Design review of a minibinder against cytochrome c

The target was a cytochrome c from Hyphomicrobiales, possibly one domain of the full protein. The site was a largely helical surface with neighboring loops, offering nonpolar side chains, charged groups and exposed backbone.

Target sequence: MAWKWTARSLFAAAAVGGLTLMPLAAFTQVNAPSQKHEPYVPRLGDIMETMQLRHFKLWFSGRLGNWDLAEYELGQMRASFQDALTLYPGIPVADMSSMTEPARLIGEAIQEKNGPKFATAFKDMTDACNACHHSIGRGFIVVQVPTSSPFSNQSFAPPAK

Starting binder, 63 residues: MTREEKMAEFAAYLAYLAEQRRILSAELQRQGGLSPELRKEFRLLYDDFEENDHDFRKFLKEQ

Modelled complex:
Amino acid sequence: MAWKWTARSLFAAAAVGGLTLMPLAAFTQVNAPSQKHEPYVPRLGDIMETMQLRHFKLWFSGRLGNWDLAEYELGQMRASFQDALTLYPGIPVADMSSMTEPARLIGEAIQEKNGPKFATAFKDMTDACNACHHSIGRGFIVVQVPTSSPFSNQSFAPPAK
Amino acid sequence: MTREEKMAEFAAYLAYLAEQRRILSAELQRQGGLSPELRKEFRLLYDDFEENDHDFRKFLKEQ
Repeated sequence: MAWKWTARSLFAAAAVGGLTLMPLAAFTQVNAPSQKHEPYVPRLGDIMETMQLRHFKLWFSGRLGNWDLAEYELGQMRASFQDALTLYPGIPVADMSSMTEPARLIGEAIQEKNGPKFATAFKDMTDACNACHHSIGRGFIVVQVPTSSPFSNQSFAPPAK
Repeated sequence: MTREEKMAEFAAYLAYLAEQRRILSAELQRQGGLSPELRKEFRLLYDDFEENDHDFRKFLKEQ
């Protein structure tokens, strides 16, 4: 089974001395200072895609009484919103306040295991999402209380014993 | 404390919050990214805002 070695040796020995004398212009482009990498910062829309997934999962978990999952998803949603506020300081304080009160009430409803309170607070939080979209000139982005789950691969009901 | 005094206190707090947010945002830009330490400082600032906003709303509701 020496054919792999022979092929690699022949390939390495075939140095093409092609005199494609590209002038100094090609060499100059290699030295351009524009090759520095910039740190990745997620776009606001990328953060909001994560928020949308949490919004779905929070709703279905609370609606089905999986309060442990609801608490987890609410926490993840708060963290994502804090990231948005951190990376995008142009978000007004009024939009911060409009989100924090419904999120607190959702947290209370989860601790109380109160379905009606959860549903009311969730609707108020959804309205706050849309109010922020309007305030930043993105009023064409309208979120609503979910009507059906897009997650065929996750159960939101409380787990069996 | 009167309603007017509480409103003035909260307005002063919002001015403090805006300045702290500005300082931390300048540090974010200087670092060229969001370090774990700076993320924690932002988290503490926003958690503090949530507490103060709730206390203010509670005060107004109880008037």

A structure prediction model supplied every structure and judged every change in binding, so nothing here was measured. Each variant was compared with the parent sequence, meaning the best design up to that point. Replaced residues always belong to the binder, and the partners they touched to the target.

The first variant combined Arg21 to His, Arg43 to Ser and Tyr46 to Phe. Arg21 had hydrogen bonded to the target backbone at Leu85, Pro89 and Ile91, while Arg43 only grazed Gln82. Tyr46 had rested against Gln82, Leu85, Thr86 and Met96 and bonded to the Leu85 backbone. The result was a predicted loss, with no reliable placement of the binder. Removing both the arginine at 21 and the tyrosine hydroxyl may have cost backbone bonds, but the effects could not be separated.

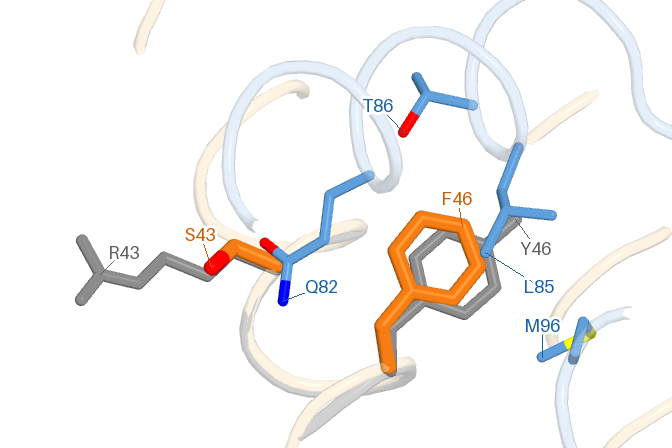
Tyr46 to Phe and Arg43 to Ser, overlaid on the parent's pose near target Gln82, Leu85, Thr86 and Met96, with old side chains gray, new ones orange and target residues blue. These views use one predicted model apiece and draw its polar contacts as dashes; the text goes by what most predictions agree on, which may be fewer bonds.

Next came Arg21 to Tyr, Leu34 to Met and His54 to Glu. Besides the backbone bonds of Arg21, these affected the packing of loop residue Leu34 against Thr86 and Leu87, and a hydrogen bond from His54 to Arg104. A large predicted loss followed, and the pose became uncertain. Glutamate might have paired with Arg104, but any benefit was hidden in the combination.

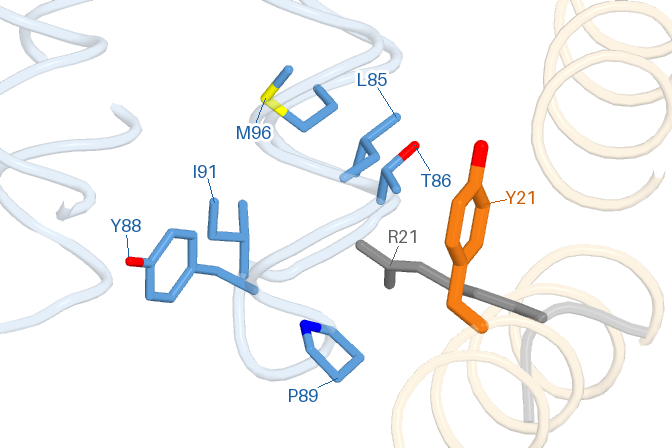
Arg21 to Tyr beside target Leu85, Pro89 and Ile91.

Arg21 to Tyr was then tried alone, changing the first-helix residue that lay against Pro89 and bonded to the surrounding backbone. It gave a predicted loss and no dependable pose. Arginine can donate hydrogen bonds to several carbonyls at once, which a single hydroxyl on a rigid ring probably could not match.

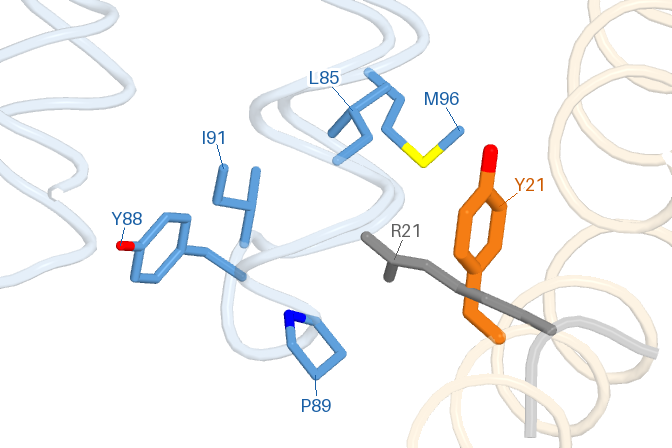
Arg21 to Tyr among target Leu85, Tyr88, Pro89 and Ile91.

Another variant joined Leu17 to Val, Glu50 to Arg and Arg57 to Asp. Leu17 had touched Val93, Glu50 had formed a salt bridge with Arg78, and Arg57 had bonded to Ser97 while lying against Glu101. The outcome was a predicted loss, without a trustworthy complex. Both charge reversals put like charges near each other, a plausible cause, although the shorter valine could also have contributed.

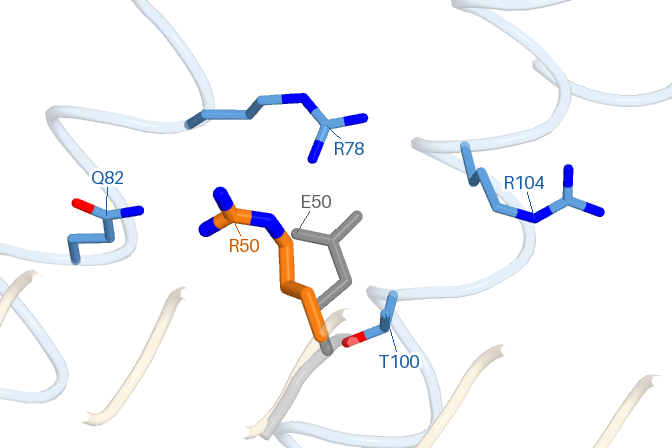
Glu50 to Arg near target Arg78, Gln82, Thr100 and Arg104.

Phe49 to Trp, Glu50 to Asp and Asp53 to Glu were made together on the second helix. Phe49 had covered Val93, Met96 and Ser97, Glu50 had paired with Arg78, and Asp53 had bonded to Ser97. The predicted loss was large, and the binder could not be placed with confidence. Each replacement kept its chemical class but changed size, suggesting that fit mattered somewhere along this stretch.

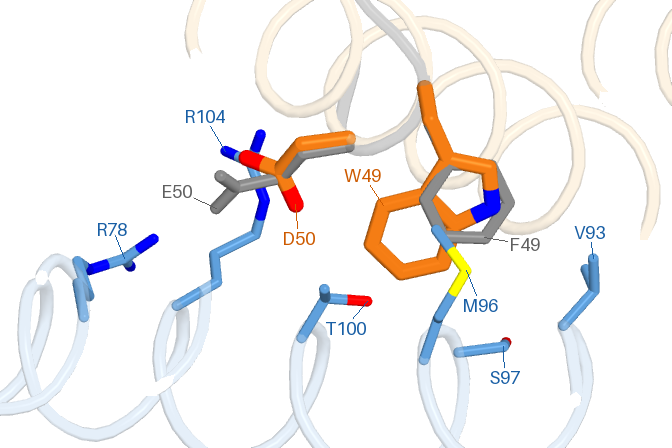
Phe49 to Trp and Glu50 to Asp, overlaid on the parent's pose near target Arg78, Val93, Met96 and Ser97.

Leu34 to Met, on its own, altered the loop contact with Thr86 and Leu87. This produced a predicted loss and an uncertain pose. Branched leucine may have fitted that surface better than the more flexible methionine.

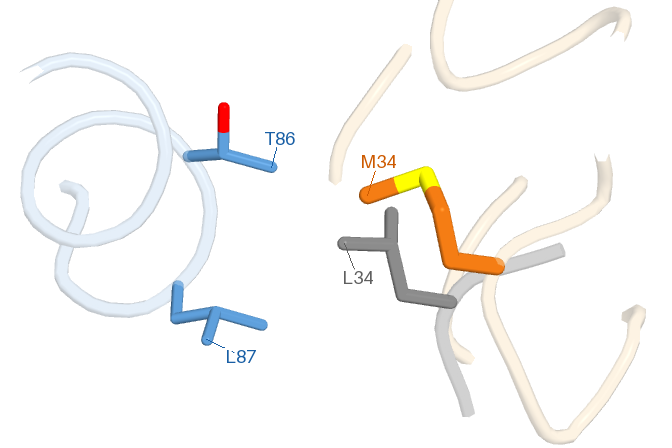
Leu34 to Met beside target Thr86 and Leu87.

Arg21 to Phe put a plain aromatic ring in place of the side chain bonded to Leu85, Pro89 and Ile91. A large predicted loss resulted, with no convincing pose. Phenylalanine has no side-chain hydrogen bond donor, so it presumably left those backbone groups without a partner.

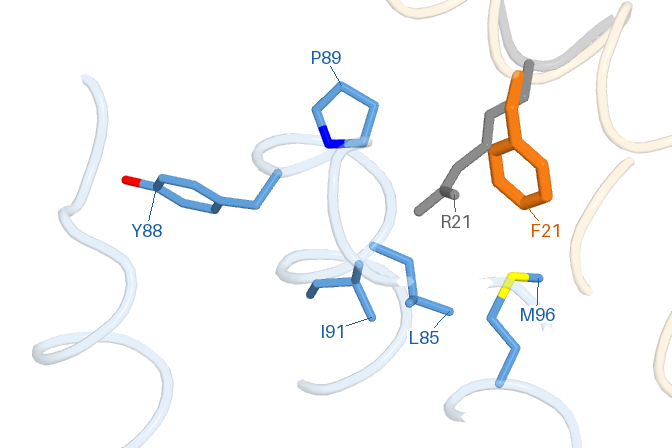
Arg21 to Phe, overlaid on the parent's pose near target Leu85, Pro89 and Ile91.

Tyr46 to Trp enlarged the second-helix ring that contacted Gln82, Leu85, Thr86 and Met96. It brought a large predicted gain, and this variant became the parent sequence. The pose shifted, with Trp46 still against Gln82, Leu85 and Met96 but now hydrogen bonded to Thr86 instead of the Leu85 backbone. The indole probably suited this mixed patch by pairing a broad nonpolar face with a hydrogen bond donor.

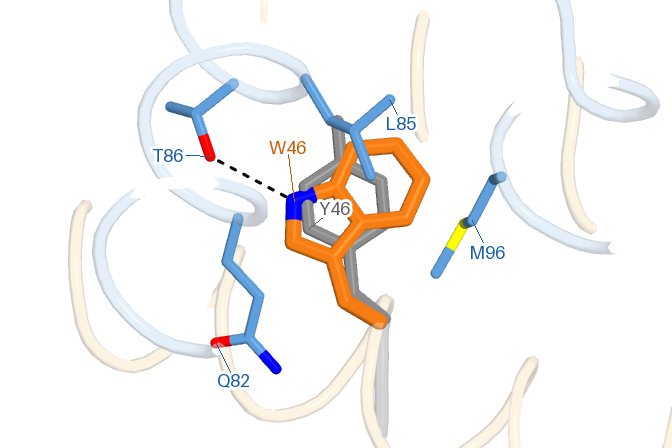
Tyr46 to Trp, with the old binder overlaid on the new pose, near target Gln82, Leu85, Thr86 and Met96.

On that background came Arg21 to Met, Ile23 to Leu and Phe49 to Lys. Arg21 still held the target backbone, Ile23 had no consistent partner, and Phe49 lay over Val93, Met96 and Ser97. The combination led to a large predicted loss and left the pose unresolved. Lost hydrogen bonds at 21 and a charge on the largely nonpolar patch beneath 49 were both plausible causes.

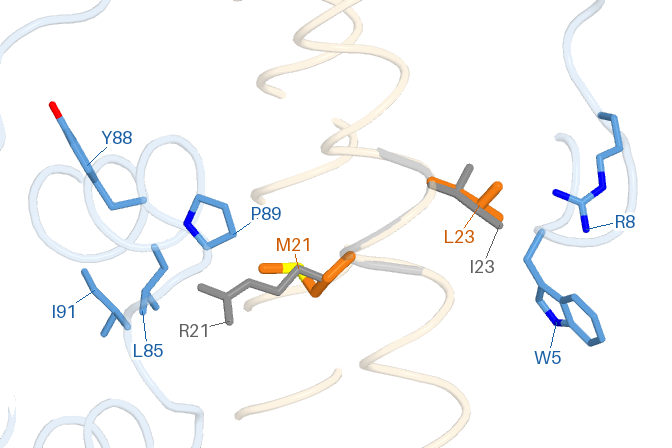
Arg21 to Met and Ile23 to Leu, overlaid on the parent's pose, with target Trp5, Arg8, Leu85, Pro89 and Ile91.

Leu28 to Lys changed a first-helix residue that had rested on Leu87. The outcome was a large predicted loss. The binder moved, and the lysine only brushed Thr86 and Leu87. In this setting it apparently gave up a hydrophobic contact without finding a polar one in return.

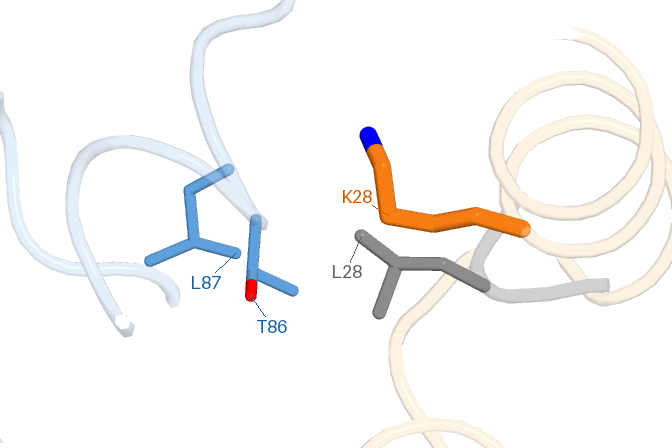
Leu28 to Lys beside target Thr86 and Leu87.

Arg21 to His was tested singly, shortening the side chain that reached the backbone of Leu85, Pro89 and Ile91. It too gave a predicted loss. His21 stayed against Pro89 and bonded to the Leu85 and Thr86 backbone, but the bonds to Pro89 and Ile91 disappeared. The binder's Leu14 took over from Leu17 at target Val93, and Trp46 added packing against Thr86. Histidine seemed able to supply some of the bonding but not arginine's reach.

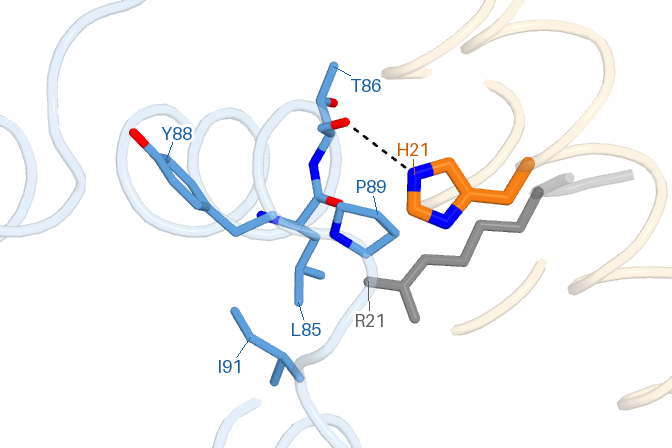
Arg21 to His near target Leu85, Thr86, Pro89 and Ile91.

Met7 to Arg affected a position early in the first helix with no lasting target contact. Predicted binding was essentially unchanged, and the parent sequence was kept. The arginine found no regular partner either, as expected away from the interface.

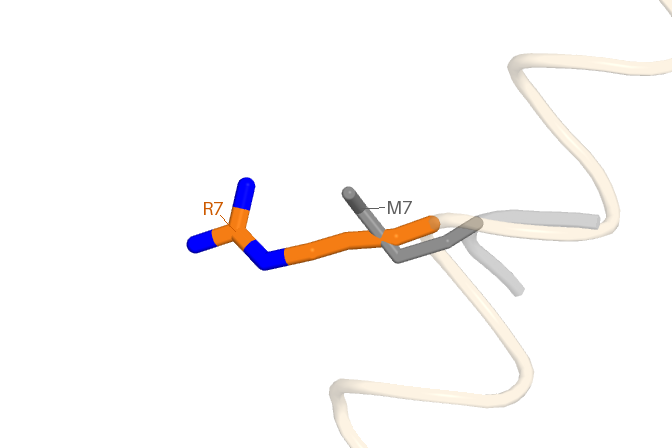
Met7 to Arg, with no target residue near enough to draw.

Arg21 to Trp, Phe42 to Gln and Trp46 to Ile altered three contacts: the backbone bonds around Pro89, the phenyl ring against Thr86, and the indole over Gln82, Leu85 and Met96. There was a large predicted loss, and no credible pose emerged. Given the single replacements at 21 and 46, those positions were the likelier causes, though neither was isolated here.

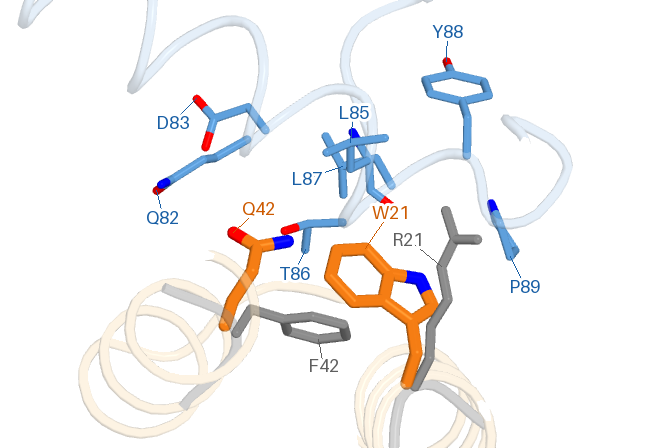
Arg21 to Trp and Phe42 to Gln, overlaid on the parent's pose near target Leu85, Thr86 and Pro89.

Ser25 to Thr, Leu28 to Lys and Phe42 to Gly were then combined. Ser25 had grazed Pro89, Leu28 had rested on Leu87, and Phe42 had pressed against Thr86. Together they yielded a predicted gain and became the parent sequence. Lys28 now both lay against Leu87 and bonded to its backbone, while Thr25 and Gly42 made only faint contact. The binder's Arg39 gained packing against target Asp83, and Arg43 against Ala79 and Gln82. Meanwhile, Leu17 left Val93, Leu34 left Thr86, and Arg21 lost its bond to Leu85. Since Lys28 alone had been a large predicted loss, its effect evidently depended on its neighbors. Removing the phenyl ring may have let the binder settle differently, but no single replacement could be credited.

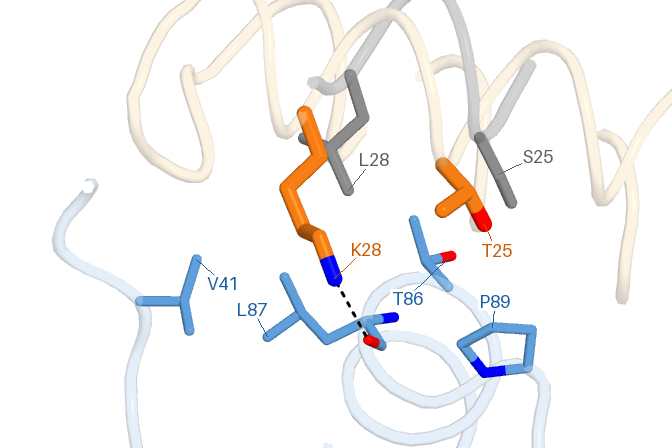
Leu28 to Lys and Ser25 to Thr near target Val41, Thr86, Leu87 and Pro89.

Gln31 to Ser shortened a residue late in the first helix that had no persistent target partner. A predicted gain followed, and the replacement joined the parent sequence. Ser31 itself scarcely reached Pro39. However, the binder's Leu34 formed a backbone-to-backbone hydrogen bond with target Tyr40, Leu38 met Thr86, and Arg57 packed against Glu101. The benefit was probably indirect, with the smaller side chain allowing the two loops to approach.

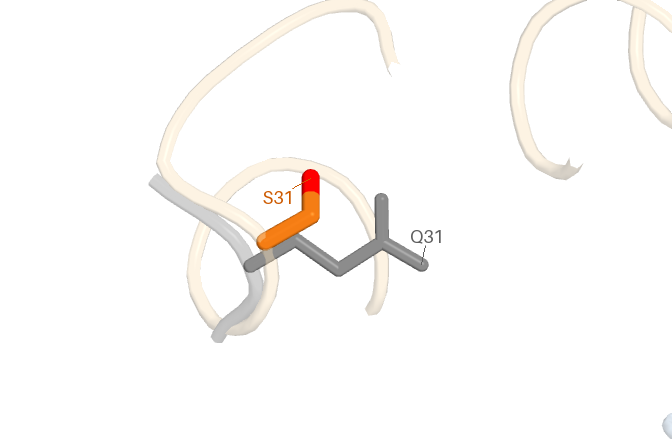
Gln31 to Ser, with the old binder overlaid on the new pose and no target residue near enough to draw.

Arg21 to Tyr was revisited in this parent, where the arginine bonded to the backbone of Pro89 and Ile91. The predicted loss was large, and the pose again became unreliable. The contacts acquired elsewhere apparently could not substitute for these bonds.

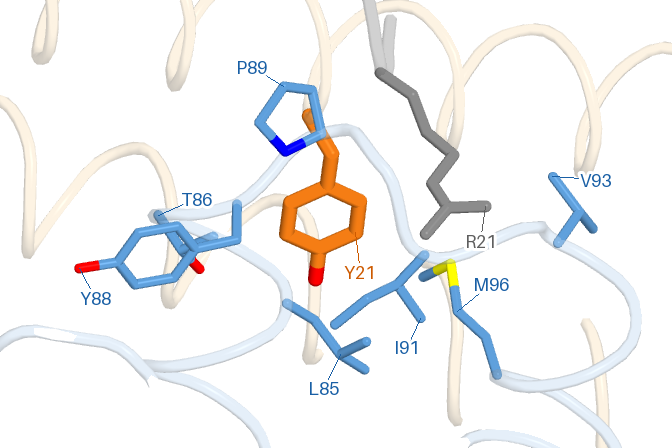
Arg21 to Tyr near target Leu85, Pro89, Ile91 and Val93.

Phe49 to Leu put a smaller hydrophobic side chain in place of the ring over Val93, Met96 and Ser97. This was a predicted loss. The pose shifted, and Leu49 kept Met96 and Ser97 but exchanged Val93 for Thr100. The binder's Leu17, Arg21 and Trp46 picked up packing with target Val93, Leu85 and Phe81, respectively. However, Lys28 lost its backbone bond to Leu87, and Leu34 and Arg39 lost packing against Asp83. The phenyl ring may have helped set the position of the whole helix pair.

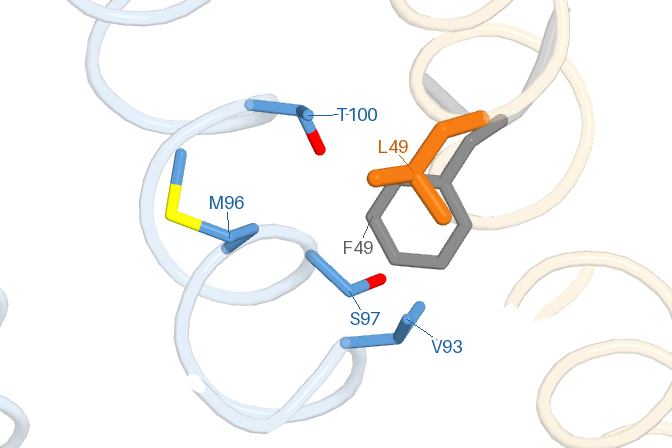
Phe49 to Leu beside target Val93, Met96, Ser97 and Thr100.

The best design carried Ser25 to Thr, Leu28 to Lys, Gln31 to Ser, Phe42 to Gly and Tyr46 to Trp. It showed a large predicted gain over the start and a confidently modelled interface.

Final binder: MTREEKMAEFAAYLAYLAEQRRILTAEKQRSGGLSPELRKEGRLLWDDFEENDHDFRKFLKEQ

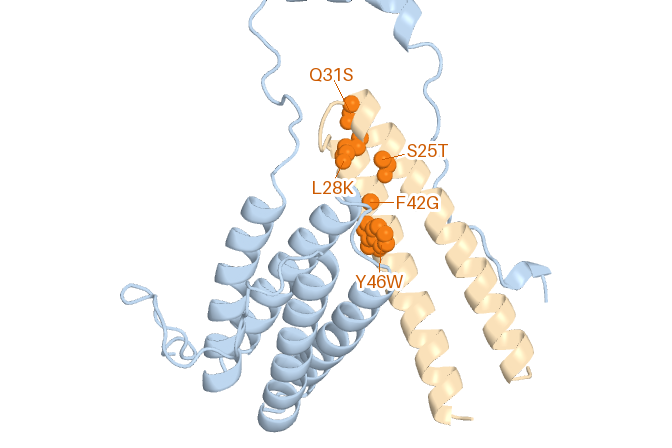
The final complex, with the target pale blue, the binder pale orange and side chains that differ from the start as orange spheres.

The predictions favored three main contacts. Binder position 21 called for arginine, long enough to donate hydrogen bonds to the target backbone at Pro89 and Ile91. Position 46 did best with tryptophan, covering target Gln82, Leu85 and Met96 and bonding to Thr86. Position 49 did best with phenylalanine over target Val93, Met96 and Ser97.

Around these, the favored design matched charges. The binder's Arg39 and Arg43 paired with target Asp83, and Asp47 and Glu50 with Arg78, while Asp53 and Arg57 bonded to Ser97 and His54 to Arg104. None of these was tested singly. Near the binder's loop, the predictions preferred a small serine at 31 and leucine at 34, and supported lysine at 28 only alongside Thr25 and Gly42. They argued against aromatic or shorter side chains at 21, a smaller one at 49 and, less certainly, reversed charges at 50 and 57.